The target is an exosome protein from a Hadesarchaea archaeon, and the sequence used here may represent only one domain of it. The binder is a 63-residue minibinder.

Target sequence: MRGQEGQGLTPVRLLREASVRVFVHATESEEKVREILLHLLPEGVKLTSTRLKGHFSNPIITLDAHLTEEEQVLELWRRISAGLSGVENLPQELGKRMEGSSLYLRLDKQLAAGGRFLLTEGGDAIHIRLRLGGSPSQPSEEKIRLLLREAQKEVRGPAV

Starting binder sequence: SLPEPSQAELERVMDKIIAALIAGKKTATIRFRDKDGNRYELRGTRETDTENEFEMVLIFLGQ

Co-folded model of the target and the binder:
């Protein structure tokens, strides 16, 4: 079997940056929503608060985080991967979750308040974008499979 | 009553404005069209010099 051995032979810098966005509904405490994000985000990540106005009935508030350090993005990935039901199916879903070099995930916001991560298609979600790095010639599916294997290695520990 | 851009269209423009404000601009403004040809202006303003707290106003400009 050939063509599946990029894992141990190439320096792997597969995550370049991440963006996290969540909307704060008028009925919610911004501070409580900040706490949800702090459970997901590595330490030291600065949050941005934006109040959007216009002809909307209610102002829209967003909280944003932008992660550019490799260690931070990897920690975010590990937290998502460890808690995410059905994450092993991501490679089969890339057609609907990838745009360019970025993977888009939406996590159920209410479950995240309790420390659980579930992919959702609903609008009340934590929106995550992960920009992939590595070789442009390496397929995005292969990159995601490598990231999943790295997350599993952390859970099981280094055997053998 | 007034048209609105899709969430994805609005977020792409918001991202650009947020980046400019984080980089140090006190204001940033972008005009854009949605898929139906409606025209909008999104204007962002930094609320403080020290925190990343921003205000944005969306204005419909016509079709």
């Amino acid at each position: 079997m050939r063509g599946q051995e990029g894992q141990g032979l190439t320096p792997v810098r597969l995550l370049r940056e991440a963006s996290v966005r969540v909307f704060v509904h008028a009925t919610e405490s911004e501070e409580k929503v900040r706490e949800i994000l702090l459970h997901l985000l590595p330490e030291g990540v600065k949050l941005t608060s934006t109040r959007l106005k216009g002809h909307f009935s209610n102002p829209i508030i967003t909280l944003d985080a932008h992660l550019t350090e490799e260690e931070q993005v990897l920690e975010l990935w590990r937290r998502i991967s460890a808690g995410l039901s059905g994450v092993e199916n991501l490679p089969q879903e890339l057609g609907k979750r990838m745009e360019g070099s970025s993977l888009y995930l939406r996590l159920d916001k209410q479950l995240a308040a309790g420390g659980r991560f579930l992919l959702t298609e609903g609008g009340d979600a934590i929106h995550i974008r992960l920009r992939l790095g590595g070789s442009p010639s390496q397929p995005s599916e292969e990159k995601i499979r490598l990231l999943l294997r790295e997350a599993q290695k952390e859970v099981r520990g280094p055997a053998v | 009553s007034l048209p609105e851009p899709s969430q994805a269209e609005l977020e792409r423009v918001m991202d650009k404005i947020i980046a400019a404000l984080i980089a140090g601009k006190k204001t940033a403004t972008i005009r854009f069209r949605d898929k139906d040809g409606n025209r909008y202006e999104l204007r962002g303003t930094r609320e403080t010099d020290t925190e990343n707290e921003f205000e944005m106003v969306l204005i419909f400009l016509g079709q």

The site comprises the target's strand from Thr48 to Lys53, the loop after it carrying His55 and Phe56, and nearby strand residues including Arg21, Phe23, Ile60 and Thr62. The binder's third strand pairs with the first of these through backbone hydrogen bonds, its first helix faces Arg21, Phe23 and Leu52, and its N-terminal loop lies against His55 and Phe56.

All structures and binding effects described here come from computation rather than experiment. Each round makes substitutions in the template, the best binder so far, and is compared with it.

Round 1 changes leucine 2 to histidine, proline 3 to alanine and threonine 50 to glutamate, all in binder loops. Leu2 packs against the target's His55, Pro3 makes a backbone hydrogen bond to it, and Thr50 only grazes the target's Lys46. Predicted affinity is essentially unchanged, and the starting design remains the template. His2 and Ala3 merely brush His55, while Glu50 stays marginal to Lys46. Loosening these N-terminal contacts appears to cost little.

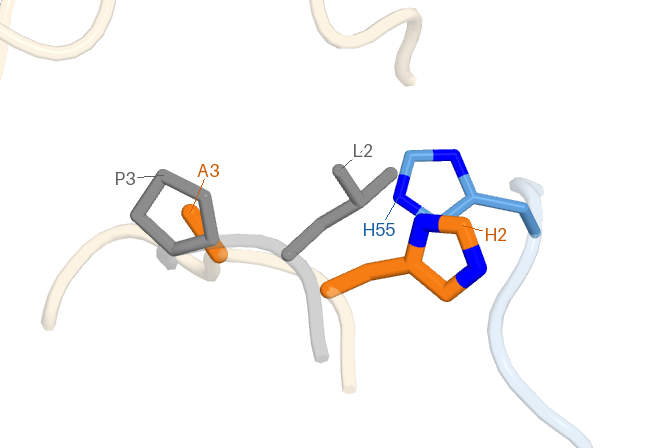
Leucine 2 to histidine and proline 3 to alanine beside the target's His55, with old side chains in gray, new ones in orange and target residues in blue. Only one of the repeated predictions is pictured each time, with dashes for its possible hydrogen bonds; the text counts only contacts that most of the models share.

Round 2 substitutes aspartate 15 to glutamine in the first helix and leucine 58 to serine in the third strand. Asp15 forms a salt bridge with the target's Arg21, while Leu58 pairs with the target's Lys53 backbone and packs on His55 and Phe56. The predicted effect is about neutral, and neither substitution is kept. The binder adopts a different pose, in which Gln15 hydrogen-bonds to Arg21 and lies against Arg21, Phe23 and His127, and Ser58 makes a backbone hydrogen bond to His55. The new arrangement may offset the lost contacts, so this does not show that either original residue is dispensable.

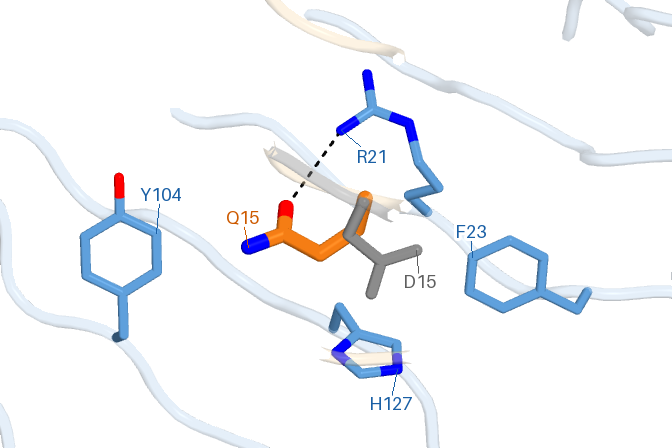
Aspartate 15 to glutamine near the target's Arg21, Phe23, Tyr104 and His127, with the old binder laid onto the new pose.

Round 3 changes aspartate 15 to threonine alone, again replacing the salt-bridge partner of the target's Arg21. The variant is far less likely to bind, by the model, and is discarded. Thr15 still hydrogen-bonds to Arg21, but a neutral hydroxyl is probably a poor replacement for a carboxylate beside this positive charge. Threonine's branched side chain also tends to suit helices poorly.

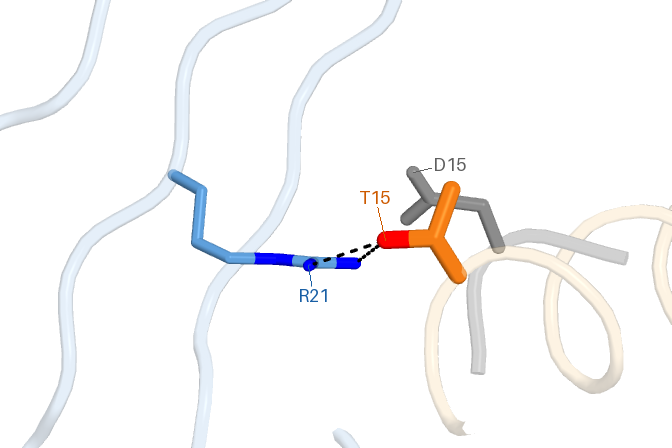
Aspartate 15 to threonine beside the target's Arg21.

Round 4 takes phenylalanine 54 to valine in the third strand. Phe54 rests on the target's Thr48 and Thr50 and pairs with the backbone of Ser49 and Arg51. Predicted affinity decreases, so the template stands. Val54 preserves the pairing and the Thr50 contact, but neither it nor the binder's Asn52 now packs on Thr48. Valine seems too short to cover both threonines.

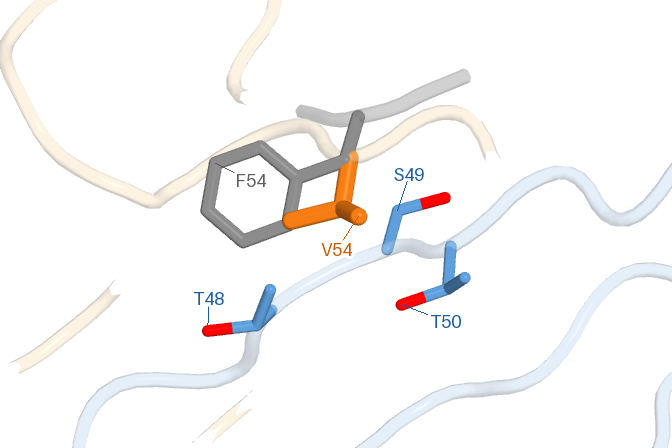
Phenylalanine 54 to valine opposite the target's Thr48, Ser49 and Thr50.

In round 5 the substitution is asparagine 52 to serine, in the loop leading into the third strand. Asn52 packs on the target's Thr48 and makes a backbone hydrogen bond with Ser49. The predicted effect is negative, and serine is not retained. Ser52 keeps the backbone bond but loses the packing, although the binder's Ile22 now reaches Thr48. The smaller side chain probably supports this end of the strand pair less well.

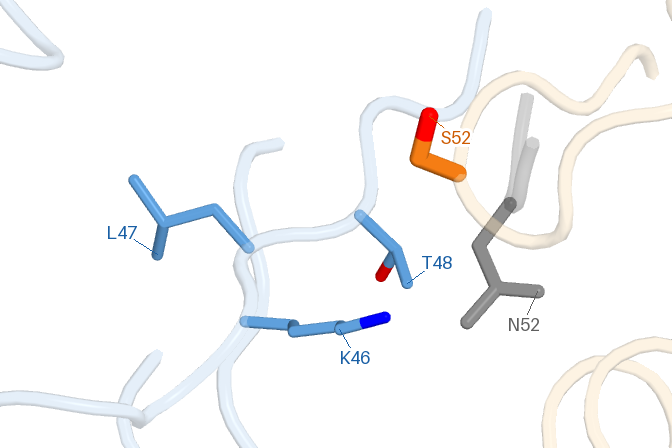
Asparagine 52 to serine near the target's Lys46, Leu47 and Thr48.

Round 6 changes glutamate 11 to leucine in the first helix, where Glu11 forms a salt bridge with the target's Arg21 and packs on Phe23. Predicted affinity increases, and this variant becomes the template. Leu11 keeps the Phe23 contact without the salt bridge, and the binder's Gln7 draws back from Phe23. A nonpolar side chain likely suits the aromatic ring better than a carboxylate does, particularly as Asp15 still provides Arg21 with a charged partner.

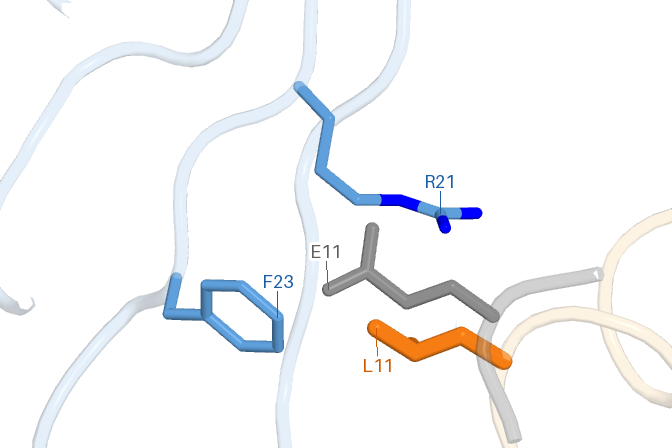
Glutamate 11 to leucine beside the target's Arg21 and Phe23.

Round 7 combines leucine 2 to phenylalanine, leucine 11 to phenylalanine and phenylalanine 54 to isoleucine. The original residues pack on the target's His55, Phe23, and Thr48 and Thr50, respectively. Predicted affinity is lower, and the set is dropped. Phe2 and Ile54 keep their predecessors' contacts, but Phe11 leaves Phe23 for the target's Ser19, Arg21, Tyr104 and His127 to Arg129. The binder's Gln7 gains contacts with Phe23, Gly123 and Asp124, while its Asn52 loses Thr48. The larger ring at position 11 may displace the helix, although no single substitution can be blamed.

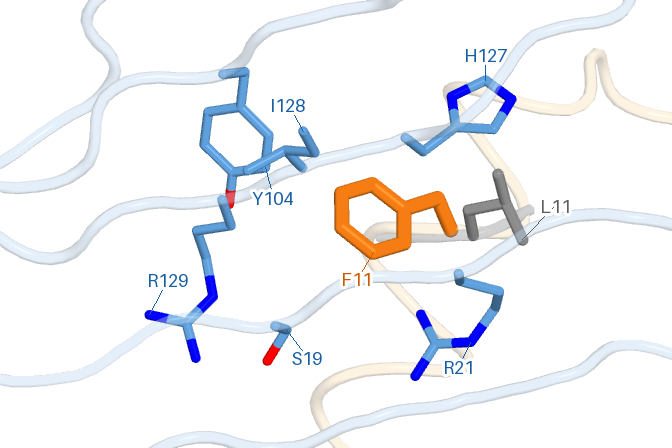
Leucine 11 to phenylalanine among the target's Ser19, Arg21, Tyr104, His127, Ile128 and Arg129, with the old binder laid onto the new pose.

Round 8 changes leucine 42 to tyrosine in the binder's second strand, at a residue that only lightly touches the target's Leu52. Predicted affinity falls sharply, and the template is unchanged. The model finds no reliable placement for this variant, so there are no new contacts to interpret. A bulky ring with a polar tip may crowd the space near Leu52 or disturb the binder's own core.

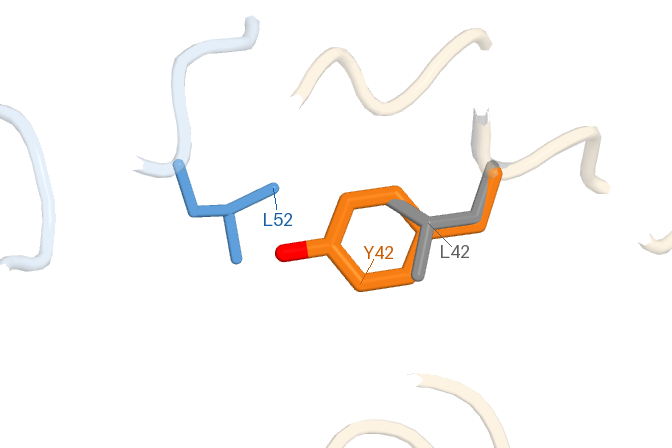
Leucine 42 to tyrosine near the target's Leu52, with the variant laid onto the earlier design's pose.

Round 9 substitutes aspartate 15 to tryptophan, at the residue that pairs with the target's Arg21. By the model, the variant is much less likely to bind, and Asp15 stays. No dependable bound arrangement emerges. Tryptophan removes the template's remaining salt bridge to Arg21 and adds considerable bulk, either of which could contribute.

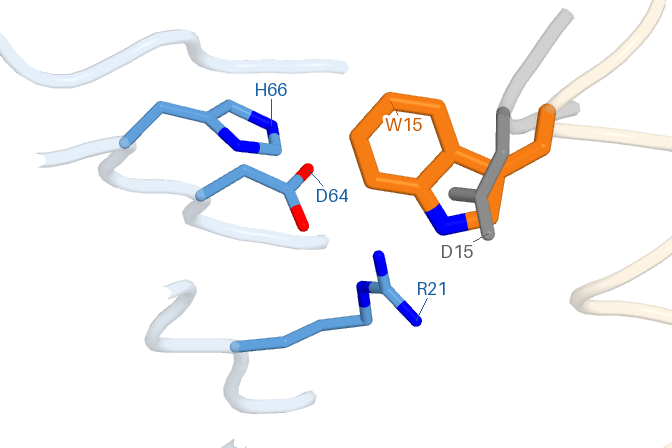
Aspartate 15 to tryptophan near the target's Arg21, Asp64 and His66.

Round 10 pairs leucine 10 to alanine with leucine 11 to methionine. These helix residues pack on the target's Leu52 and Phe23, respectively. The predicted effect is negative, and both leucines remain. Ala10 makes no consistent contact, while Met11 spreads over Arg21, Phe23 and His127 and makes a backbone hydrogen bond to Arg21. The binder's Met56 also loses Leu52, its Asp15 approaches the like-charged Asp64, and its Glu4 trades Phe56 for Ser57 as Tyr40 meets His55. Uncovering the target's Leu52 is a plausible cost, but the two substitutions are not separated.

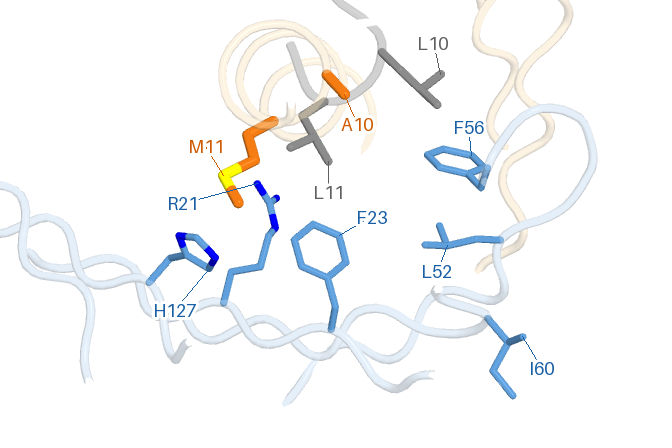
Leucine 10 to alanine and leucine 11 to methionine near the target's Arg21, Phe23, Leu52, Phe56, Ile60 and His127.

Round 11 repeats phenylalanine 54 to valine, now in the template carrying Leu11. Phe54 again covers the target's Thr48 and Thr50. Predicted affinity is far lower, and the substitution is rejected. As before, Val54 keeps the strand pairing and Thr50 but misses Thr48, which supports a need for greater reach. The contacts do not explain why the penalty is larger here.

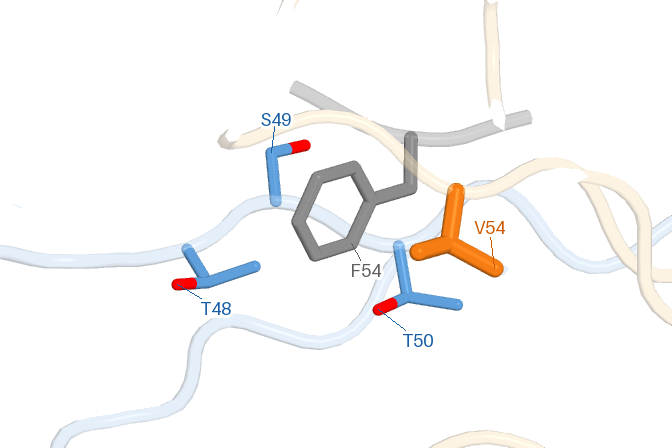
Phenylalanine 54 to valine across from the target's Thr48, Ser49 and Thr50.

Round 12 changes proline 3 to leucine and asparagine 52 to serine. In this template Pro3 has no persistent contact, whereas Asn52 packs on the target's Lys46 and Thr48, hydrogen-bonds to Thr48 and pairs with Ser49. Predicted affinity decreases, and neither is carried forward. Leu3 gains no steady contact, and Ser52 retains only the Thr48 packing and the Ser49 bond. The binder's Leu2, Glu4 and Leu10 also lose His55, Phe56 and Leu52, respectively. The result agrees with serine's effect in round 5, although losing the proline may contribute.

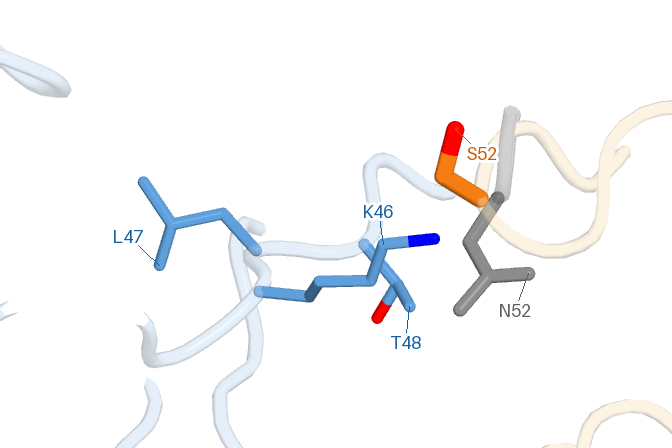
Asparagine 52 to serine alongside the target's Lys46, Leu47 and Thr48.

Round 13 combines aspartate 15 to glutamine, methionine 56 to threonine and leucine 58 to glutamine. Asp15 pairs with the target's Arg21, Met56 packs on its Thr50 and Leu52, and Leu58 on its Phe56. The latter two also hydrogen-bond to the target strand through their backbones. The predicted effect is strongly negative, so the template holds. The model cannot place the variant with confidence. Removing a charge and making two nonpolar strand residues polar probably weakens too much of the interface at once, but the individual costs are unknown.

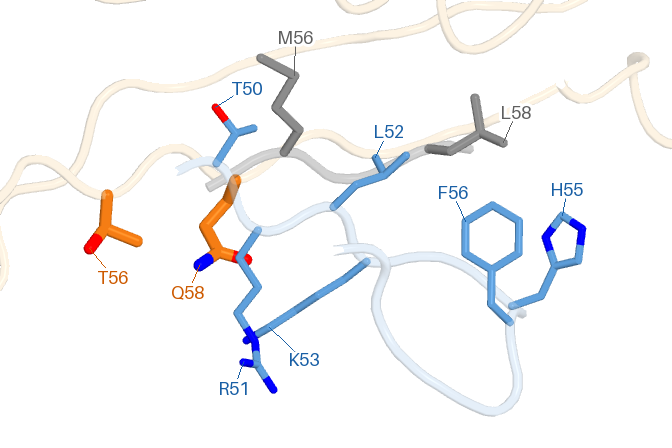
Methionine 56 to threonine and leucine 58 to glutamine near the target's Thr50 to Lys53, His55 and Phe56, with the variant laid onto the earlier design's pose.

Round 14 changes leucine 11 to glutamate and aspartate 49 to glutamate. Leu11 packs on the target's Phe23, and Asp49 sits in a binder loop without stable target contact. The variant is less likely to bind, by the model, and is set aside. Glu11 packs on Arg21 and Phe23 and restores the salt bridge, while Glu49 remains unengaged. This mirrors round 6 and suggests that a nonpolar partner for Phe23 is worth more than another charge beside Arg21.

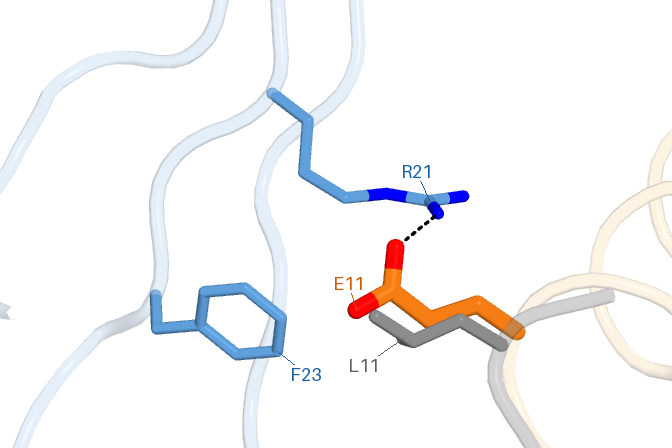
Leucine 11 to glutamate beside the target's Arg21 and Phe23.

Round 15 substitutes leucine 2 to proline and glutamine 7 to isoleucine. Leu2 lies against the target's His55, and Gln7, in the first helix, only skims Phe23. Predicted affinity is higher, and both enter the template. Pro2 keeps the His55 contact, and Ile7 lightly touches the target's Ile60. The contacts change too little to explain the gain. Proline may stiffen the terminus, or isoleucine may better suit its nonpolar surroundings, but neither is tested alone.

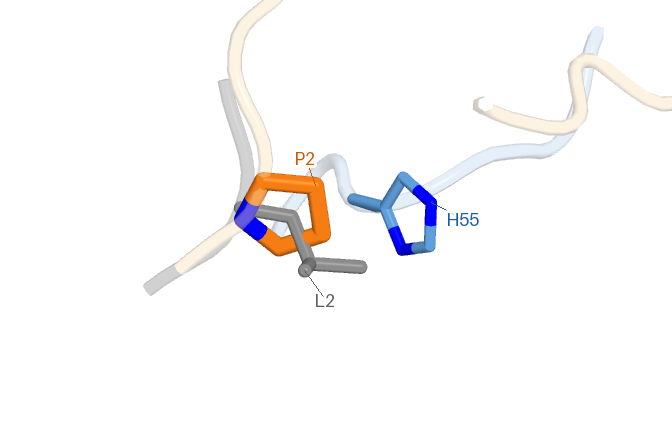
Leucine 2 to proline beside the target's His55.

Round 16 changes isoleucine 7 to leucine, glutamate 53 to valine and phenylalanine 54 to leucine. Ile7 and Glu53 make only glancing contact with the target's Ile60 and Ser49, respectively, while Phe54 covers Thr48 and Thr50 and pairs with Ser49 and Arg51. Predicted affinity increases, and all three are kept. The contacts are essentially the same, and Leu54, unlike valine, reaches both threonines. Leucine generally favors helices more than isoleucine does, and valine favors strands more than glutamate does, so the gain may reflect a steadier binder fold. It cannot be assigned to any one substitution.

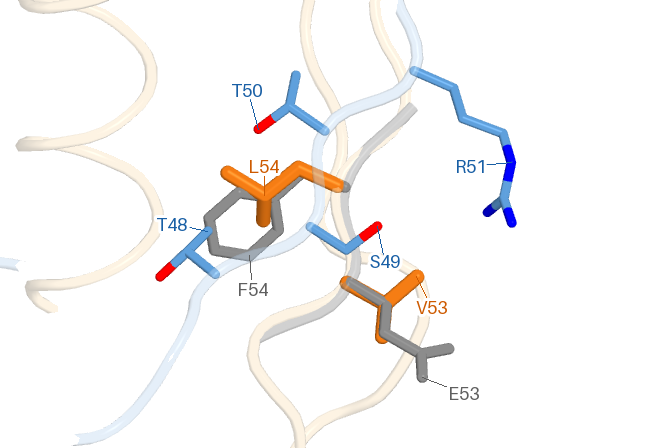
Glutamate 53 to valine and phenylalanine 54 to leucine opposite the target's Thr48, Ser49, Thr50 and Arg51.

The round 16 variant is the best design overall, with a confidently modelled interface and far higher predicted affinity than the start. It differs from the starting binder at Pro2, Leu7, Leu11, Val53 and Leu54.

Final binder sequence: SPPEPSLAELLRVMDKIIAALIAGKKTATIRFRDKDGNRYELRGTRETDTENVLEMVLIFLGQ

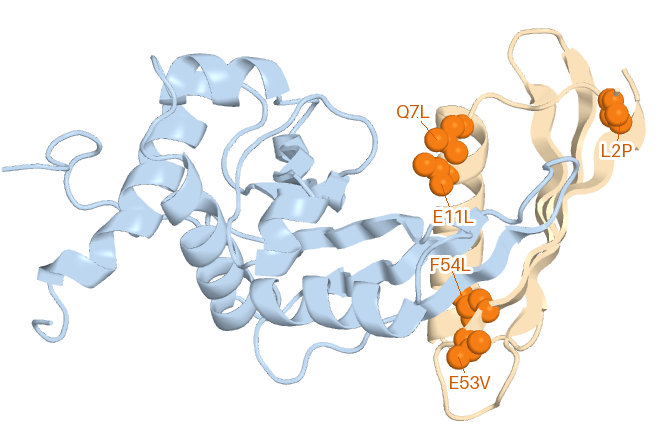
The final complex, with the target in pale blue, the binder in pale orange and side chains that differ from the start as orange spheres.

For this target, the predictions favor a binder strand whose residues 52, 54, 56 and 58 pair with the backbone of the target's Ser49, Arg51 and Lys53. Asparagine is preferred at binder position 52, beside the target's Thr48. Position 54 calls for a nonpolar side chain long enough to span the target's Thr48 and Thr50, such as leucine or phenylalanine. The binder's Leu10, Met14, Leu42 and Met56 form a nonpolar cluster around the target's Leu52, and its Glu55 makes a salt bridge with Arg51. On the helix, the favored combination is leucine at position 11 against the target's Phe23 and aspartate at position 15 against Arg21. At the N terminus, Pro2 and Glu4 rest on the target's His55 and Phe56, though the His55 contact appears more forgiving.

The predictions disfavor glutamate at binder position 11, threonine or tryptophan at 15, tyrosine at 42, serine at 52 and valine at 54. With less certainty, because they appear only in combinations, they also argue against alanine at 10, phenylalanine or methionine at 11, and polar residues at 56 and 58 together.